# Nanobody substitutions against a RelE/StbE family toxin

The target is a bacterial type II toxin-antitoxin system mRNA interferase toxin of the RelE/StbE family.

Target sequence: MVLYKTPSFIRAAKQLIKKNPYISNDFKNTLEKLAEDPFDAQLKTHKLKGRLFGSYACSVNYEIRIIFQLIKDDDKREKIILFEGIGTHDNVY

Starting nanobody, numbered sequentially along the chain: QVQLQESGGGLVMTGGSLRLSCAVSGRTSSNRAVAWFRQAPGKEREFVSGMLVRVGYTYSADSVKDRFTISRDKTKNTVYLQMNSLKPEDTAVYYCAALTGRDIDGGEEPEEYDYWGQGTQVTVSS

Predicted complex (target, then binder):
Amino acid sequence: MVLYKTPSFIRAAKQLIKKNPYISNDFKNTLEKLAEDPFDAQLKTHKLKGRLFGSYACSVNYEIRIIFQLIKDDDKREKIILFEGIGTHDNVY
Amino acid sequence: QVQLQESGGGLVMTGGSLRLSCAVSGRTSSNRAVAWFRQAPGKEREFVSGMLVRVGYTYSADSVKDRFTISRDKTKNTVYLQMNSLKPEDTAVYYCAALTGRDIDGGEEPEEYDYWGQGTQVTVSS
């Protein structure tokens, strides 16, 4: 899987980790699992509805979610994860 | 390795429109993002709008997101900035820049971009 990060995701992730440095290991572990298999059971990945239709959410921990899209690049025969957002349930949905 | 050439600048009245073009040449396959920046006299260069070129995702500064649209023509290797409802505060030199580094895919900071065009002047008169 090829990982792409939007500028808004990078800003939100930096702010979240700066405010909550103890989640850094959970965050790193979550990204590693996503790169291996975005549907790993531990991630609790699910499709989103409404205004976020077409995106997925997974869990970093009990509170923190990552919002992403899965994009297939047929020309390069690669699968892309585009990270769009990170935060608590109320802040990302 | 990557060359960028802006065009389309000029003088326009408040409320008017312009479309800027950025021709991208050289080793374009390693480009991760192409973005527009601008610099008004006496101010620092600021982010305007950008595109993650492989996935087509666009992002813009809040101050322009309702008025400016970034787009591209893949067949011409050209990125555009459509600027509508122009205001005098939009007066600046507009730069096109390419990000080819491996640490991030796109950004809003000038230091993150590796290659720059020479700029095109946009002047919005009242």
């Amino acid at each position: 899987m090829v990982l792409y990060k939007t500028p808004s995701f990078i800003r939100a992730a930096k702010q979240l980790i700066k405010k909550n440095p103890y989640i850094s290991n959970d965050f790193k572990n979550t990204l590693e699992k996503l790169a291996e298999d975005p549907f790993d059971a531990q991630l609790k990945t699910h499709k989103l509805k409404g205004r976020l239709f077409g995106s997925y959410a997974c869990s970093v921990n009990y509170e923190i979610r990552i919002i992403f899209q899965l994009i297939k690049d047929d020309d390069k025969r690669e699968k892309i994860i585009l990270f769009e957002g990170i935060g608590t349930h109320d802040n990302v949905y | 390795q990557v060359q960028l050439q802006e065009s389309g600048g000029g003088l326009v009245m408040t409320g008017g429109s312009l479309r800027l073009s950025c021709a991208v040449s050289g080793r374009t396959s390693s480009n991760r993002a192409v973005a527009w920046f601008r610099q008004a006299p006496g101010k620092e260069r600021e982010f305007v709008s950008g595109m993650l070129v492989r996935v087509g995702y666009t992002y813009s500064a809040d101050s322009v997101k309702d008025r400016f649209t970034i787009s591209r023509d893949k067949t011409k290797n050209t990125v555009y900035l459509q600027m509508n409802s122009l205001k005098p505060e939009d007066t600046a030199v507009y730069y096109c820049a390419a990000l080819t580094g491996r640490d991030i895919d796109g950004g809003e900071e000038p230091e993150e971009y590796d290659y720059w065009g020479q700029g095109t002047q946009v002047t919005v008169s009242s």

All structures and binding effects described here come from computer prediction, not from laboratory measurement.

## CDR2 beside target Thr6 and Leu82

What does Leu52→Asn/Tyr57→Ser do in the nanobody's CDR2?

Result: The modelled interaction gets weaker. In the parent sequence, the best design so far, Leu52 grazes target Lys5, Thr6 and Leu82, while Tyr57 rests on target Thr6 and Leu82. The mutant has no reliable pose. Small polar side chains may cover this patch poorly, though neither substitution can be blamed individually.

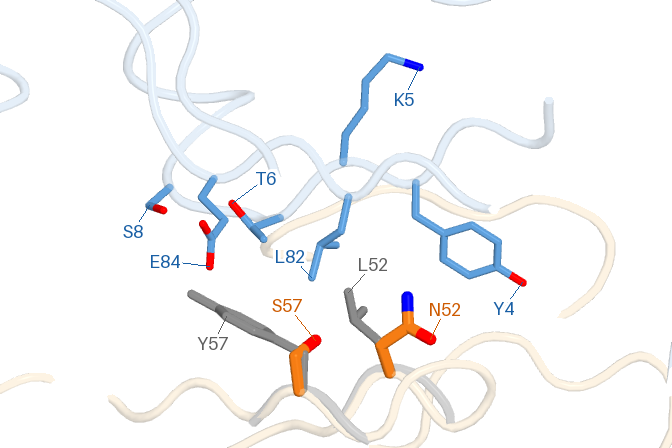
Leu52→Asn/Tyr57→Ser is overlaid on the parent's pose near target Lys5, Thr6 and Leu82, with old side chains gray, new ones orange and target residues blue. Each close-up shows one of several predicted models, with close polar atoms joined by dashes; the text follows the consensus of the predictions, so the two can differ.

How does Tyr57→Phe compare with the parent sequence?

Result: Predicted binding is about the same, so Tyr57 stays. Phenylalanine lies against target Thr6 and Leu82 just as tyrosine does, suggesting that the hydroxyl contributes little.

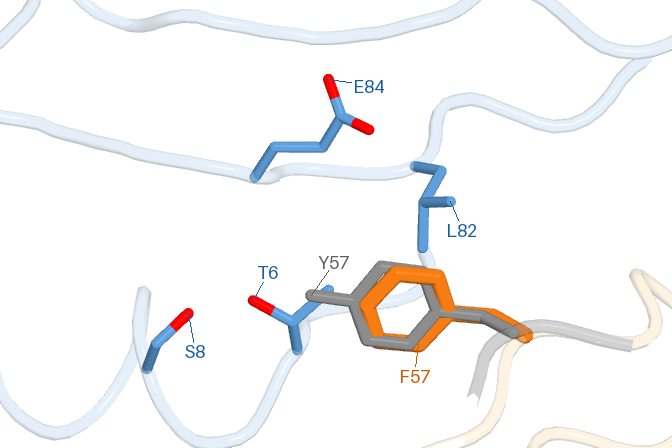
Tyr57→Phe is shown with target Thr6, Ser8, Leu82 and Glu84.

What happens with Leu52→Arg?

Result: This substitution is expected to hurt. Leucine's light contacts give way to an uncertain pose. A positive charge may be unwelcome so near target Lys5 and the nonpolar Leu82.

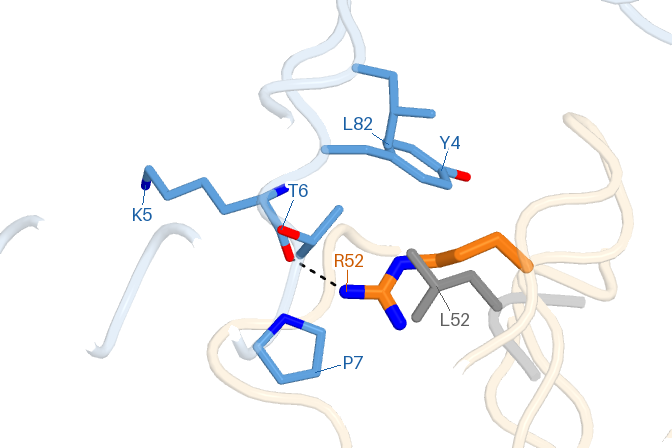
Leu52→Arg is shown with target Tyr4, Lys5, Thr6 and Leu82.

What is the effect of Tyr57→Asn?

Result: The modelled interaction weakens, and the nanobody cannot be placed with confidence. Asparagine is probably too short and polar to replace the ring's packing against target Leu82.

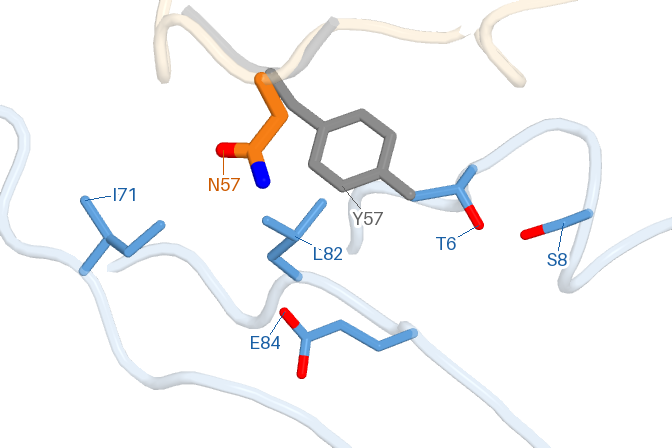
Tyr57→Asn is shown with target Thr6, Leu82 and Glu84.

## The loops around target Pro7

How does Gly107→Asp in CDR3 fare?

Result: Predicted binding is essentially unchanged, and Gly107 is retained. Either residue only brushes Pro7 in the target's helix. Binder Arg54 gains a hydrogen bond to target Tyr4, and binder Asp105 gains packing against target Lys5, with no net benefit.

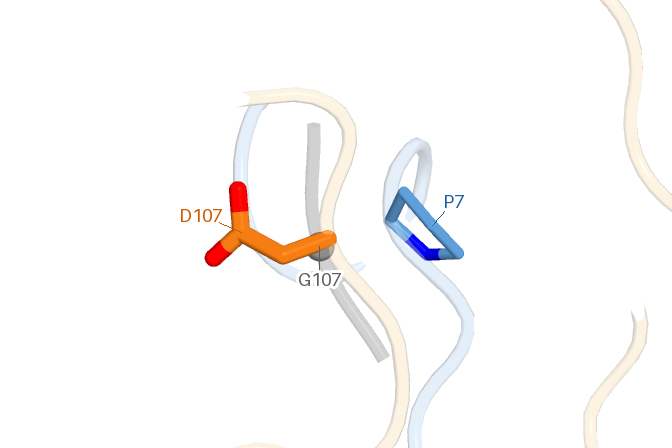
Gly107→Asp is shown with target Pro7.

What follows from Glu108→Pro, also in CDR3?

Result: Proline is expected to hurt. The parent's Glu108 forms a salt bridge with target Arg11, whereas the mutant has no dependable pose. Proline removes the charge but also restricts the backbone, so the lost bridge need not be the cause.

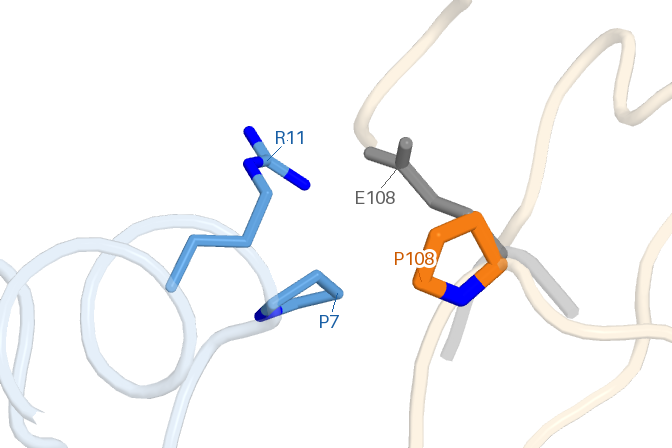
Glu108→Pro is overlaid on the parent's pose beside target Pro7 and Arg11.

What does the CDR2 pair Leu52→Asn/Tyr59→Leu do?

Result: The modelled interaction gets weaker, again without a trustworthy pose. The parent's Tyr59 packs against target Pro7, a common pairing of an aromatic ring with proline. Losing that ring may matter, but its effect cannot be separated from that of Asn52.

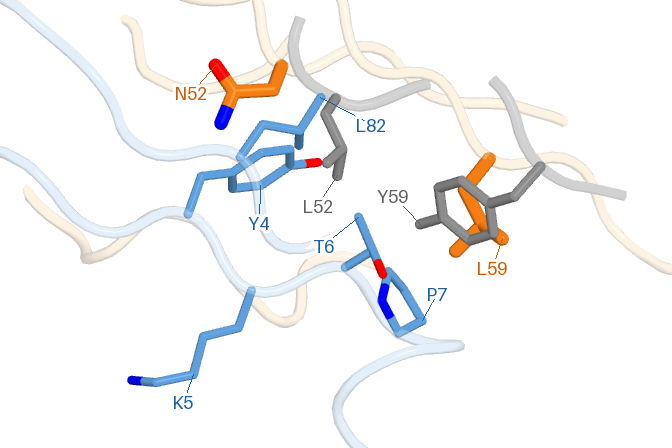
Leu52→Asn/Tyr59→Leu is shown with target Lys5, Thr6, Pro7 and Leu82.

## The CDRs and the target's N-terminal strand

What comes of Arg32→Tyr/Asp114→Asn, in CDR1 and CDR3 respectively?

Result: The modelled interaction gets stronger, and this mutant becomes the parent sequence. Neither original residue has a steady target contact. Asn114 still has none, and Tyr32 only skims target Tyr4. However, binder Asn31 now hydrogen-bonds to and packs against that tyrosine, and binder Leu52 packs against it too. The benefit may therefore be indirect, and it cannot be assigned to either substitution alone.

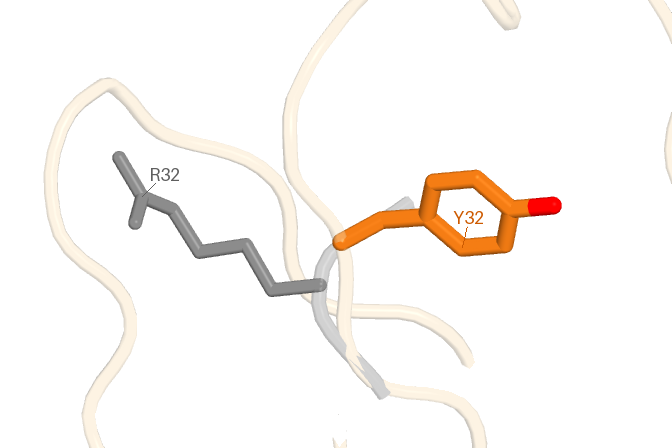
Arg32→Tyr is shown, with no target residue near enough to be drawn.

How does Leu52→Trp perform in this parent sequence?

Result: Tryptophan is expected to hurt, so Leu52 stays. Leucine packs against target Tyr4, and tryptophan extends that contact to target Lys5, Thr6 and Leu82. Meanwhile, binder Asp105 loses its packing against target Ile10. The bulky double ring may gain its contacts at the expense of CDR3's fit.

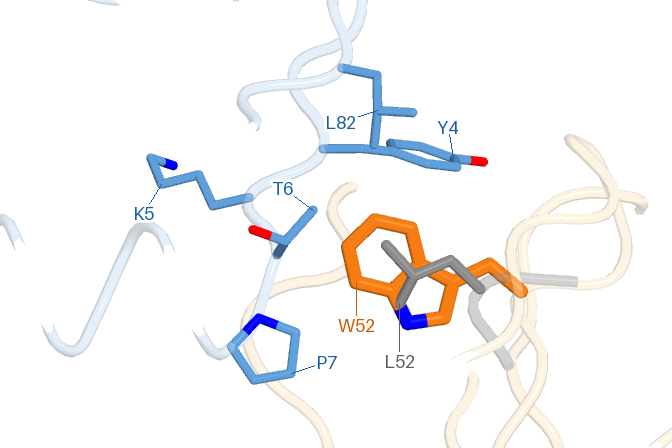
Leu52→Trp is shown with target Tyr4, Lys5, Thr6 and Leu82.

What does Val55→Tyr do in CDR2?

Result: The modelled interaction becomes much weaker, and no convincing pose emerges. Valine nestles among target Tyr4, Ile71, Ile80 and Leu82, a largely hydrophobic patch on the strands. Tyrosine is probably too large for that space.

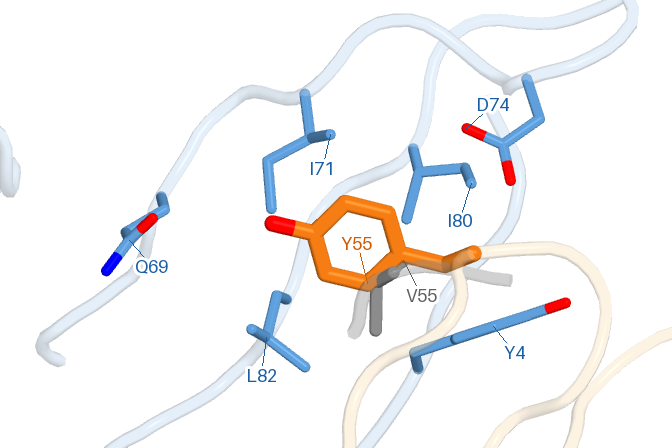
Val55→Tyr is shown with target Tyr4, Ile71, Ile80 and Leu82.

What is the outcome of Arg102→Lys/Asp103→Leu in CDR3?

Result: The pair is expected to hurt. Arg102 only grazes target Val2, while Lys102 makes a backbone-to-backbone hydrogen bond with target Leu3. Leu103 still packs against target Leu3 but lacks aspartate's hydrogen bond to its backbone. Binder Asn31 also shifts its packing from target Tyr4 to Val2. These losses may outweigh the new bond, though the two substitutions are not separable here.

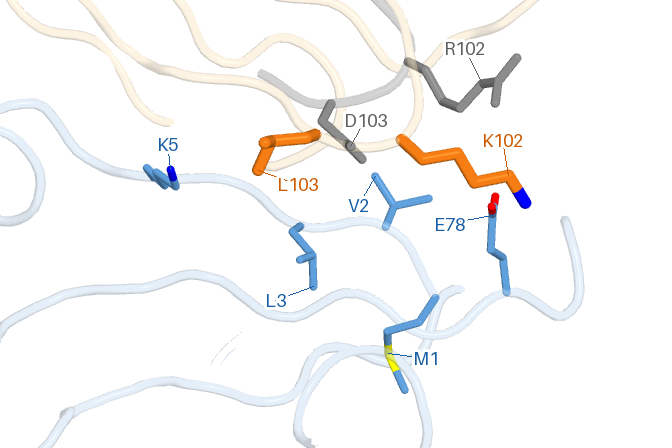
Arg102→Lys/Asp103→Leu is shown with target Val2, Leu3 and Lys5.

## Contacts along CDR3 and CDR2

What happens with Glu108→Leu?

Result: The modelled interaction strengthens, and Leu108 joins the parent sequence. Glutamate packs against target Pro7 and forms a salt bridge with target Arg11, while leucine keeps only the packing. An exposed salt bridge can be worth little, and a nonpolar side chain may suit the proline ring better. The earlier Pro108 outcome thus more likely reflects proline's shape or rigidity than the missing charge.

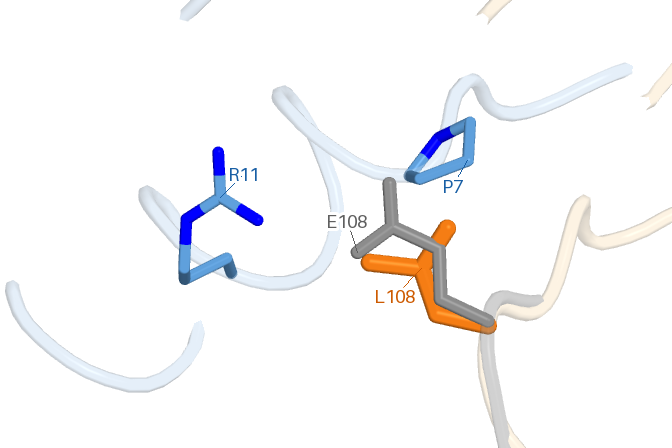
Glu108→Leu is shown with target Pro7 and Arg11.

How does Arg102→Val fare?

Result: Predicted binding gets weaker, so Arg102 remains. Valine trades arginine's faint touch on target Val2 for a backbone hydrogen bond with target Leu3, and binder Asp103 gains a salt bridge with target Lys5. But Asp103 loses its bond to the target Leu3 backbone, binder Val55 leaves target Ile80, and binder Asn31 again moves from target Tyr4 to Val2. Both mutants lacking Arg102 show that move, suggesting that arginine helps position the loops.

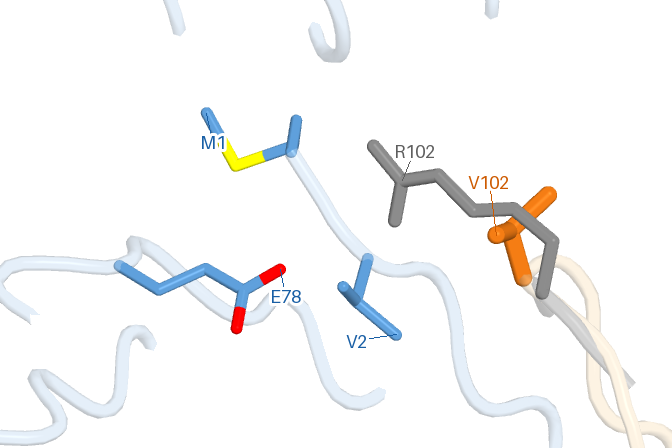
Arg102→Val is shown with target Met1, Val2 and Glu78.

What does Tyr57→Arg do?

Result: The modelled interaction stays about level, and Tyr57 is kept. Arginine gives up the packing against target Thr6, retains that against Leu82, and adds a salt bridge with target Glu84. The exchange appears even. Since phenylalanine is also tolerated and asparagine is not, reaching target Leu82 may matter more than having a ring.

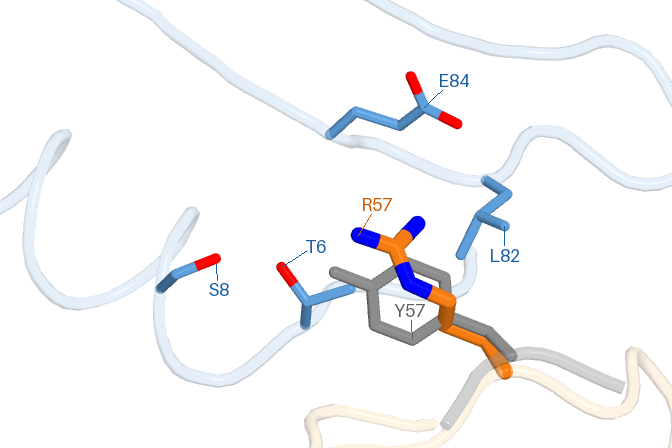
Tyr57→Arg is shown with target Thr6, Leu82 and Glu84.

What is the effect of Leu52→Phe?

Result: Phenylalanine is expected to help and is carried into the parent sequence. It widens leucine's packing from target Tyr4 to include Lys5, Thr6 and Leu82, although binder Arg54 stops packing against target Tyr4. Tryptophan reaches the same residues with the opposite outcome, so the contacts alone do not explain the gain. A single ring may fill the space without disturbing CDR3.

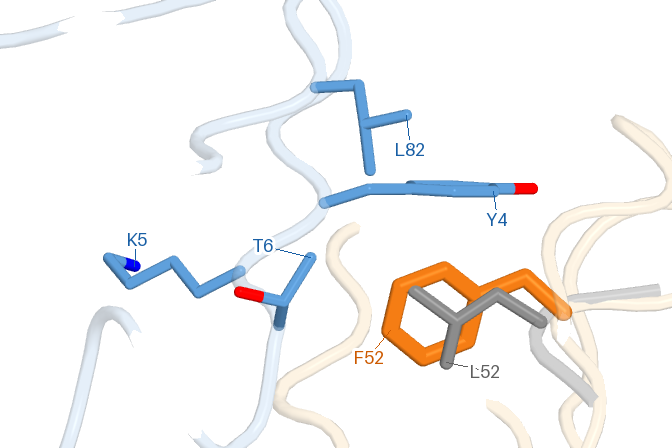
Leu52→Phe is shown with target Tyr4, Lys5, Thr6 and Leu82.

What follows from Arg54→Phe in CDR2?

Result: The modelled interaction gets far weaker, and Arg54 stays. Arginine packs against target Asp73 and Ile80 and forms salt bridges with target Asp73 and Glu78. Phenylalanine keeps that packing and also meets target Lys76, but it cannot pair with the acidic side chains. Losing those bridges is the likely cause.

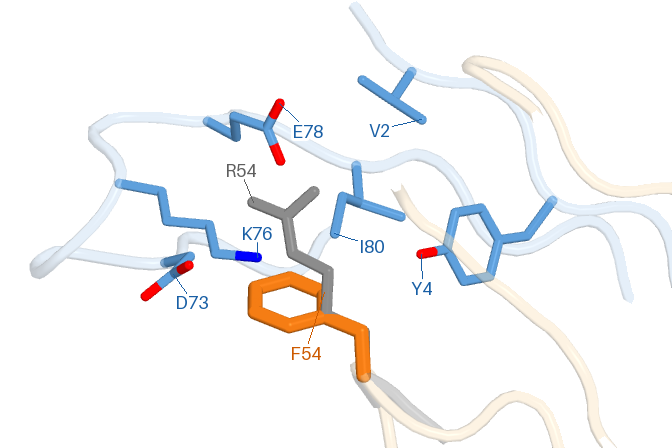
Arg54→Phe is shown with target Asp73, Lys76, Glu78 and Ile80.

## The interface as a whole

The best design carries Arg32→Tyr/Leu52→Phe/Glu108→Leu/Asp114→Asn. Its modelled interaction is much stronger than the starting nanobody's, and its interface is predicted with confidence.

Final sequence: QVQLQESGGGLVMTGGSLRLSCAVSGRTSSNYAVAWFRQAPGKEREFVSGMFVRVGYTYSADSVKDRFTISRDKTKNTVYLQMNSLKPEDTAVYYCAALTGRDIDGGLEPEEYNYWGQGTQVTVSS

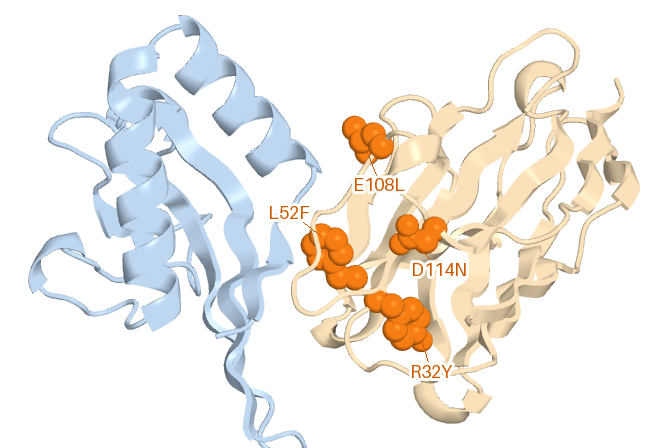
The final complex is shown with the target pale blue, the binder pale orange and the side chains that differ from the start as orange spheres.

The predictions favor a binder that covers target Tyr4 and the neighboring hydrophobic patch while pairing with the acidic residues beside it. In CDR2, that means arginine at 54 for target Asp73 and Glu78, compact valine at 55 for target Tyr4, Ile71 and Ile80, and phenylalanine at 52. Binder position 57 accepts tyrosine, phenylalanine or arginine, all of which reach target Leu82.

In the favored design, binder Tyr59 and the nonpolar Leu108 pack against target Pro7, and binder Asn31 hydrogen-bonds to target Tyr4. CDR3 runs along the target's N-terminal strand, where binder Asp103, Ile104 and Gly106 hydrogen-bond to the backbone at target Leu3 or Lys5, and binder Asp105 forms a salt bridge with that lysine. Binder Arg102 and the Tyr32/Asn114 pair are worth keeping despite having little direct contact.

The predictions disfavor arginine or tryptophan at binder position 52, phenylalanine at 54, tyrosine at 55, asparagine at 57, valine at 102 and proline at 108. They also caution against adding a contact where doing so disturbs those of the neighboring loops.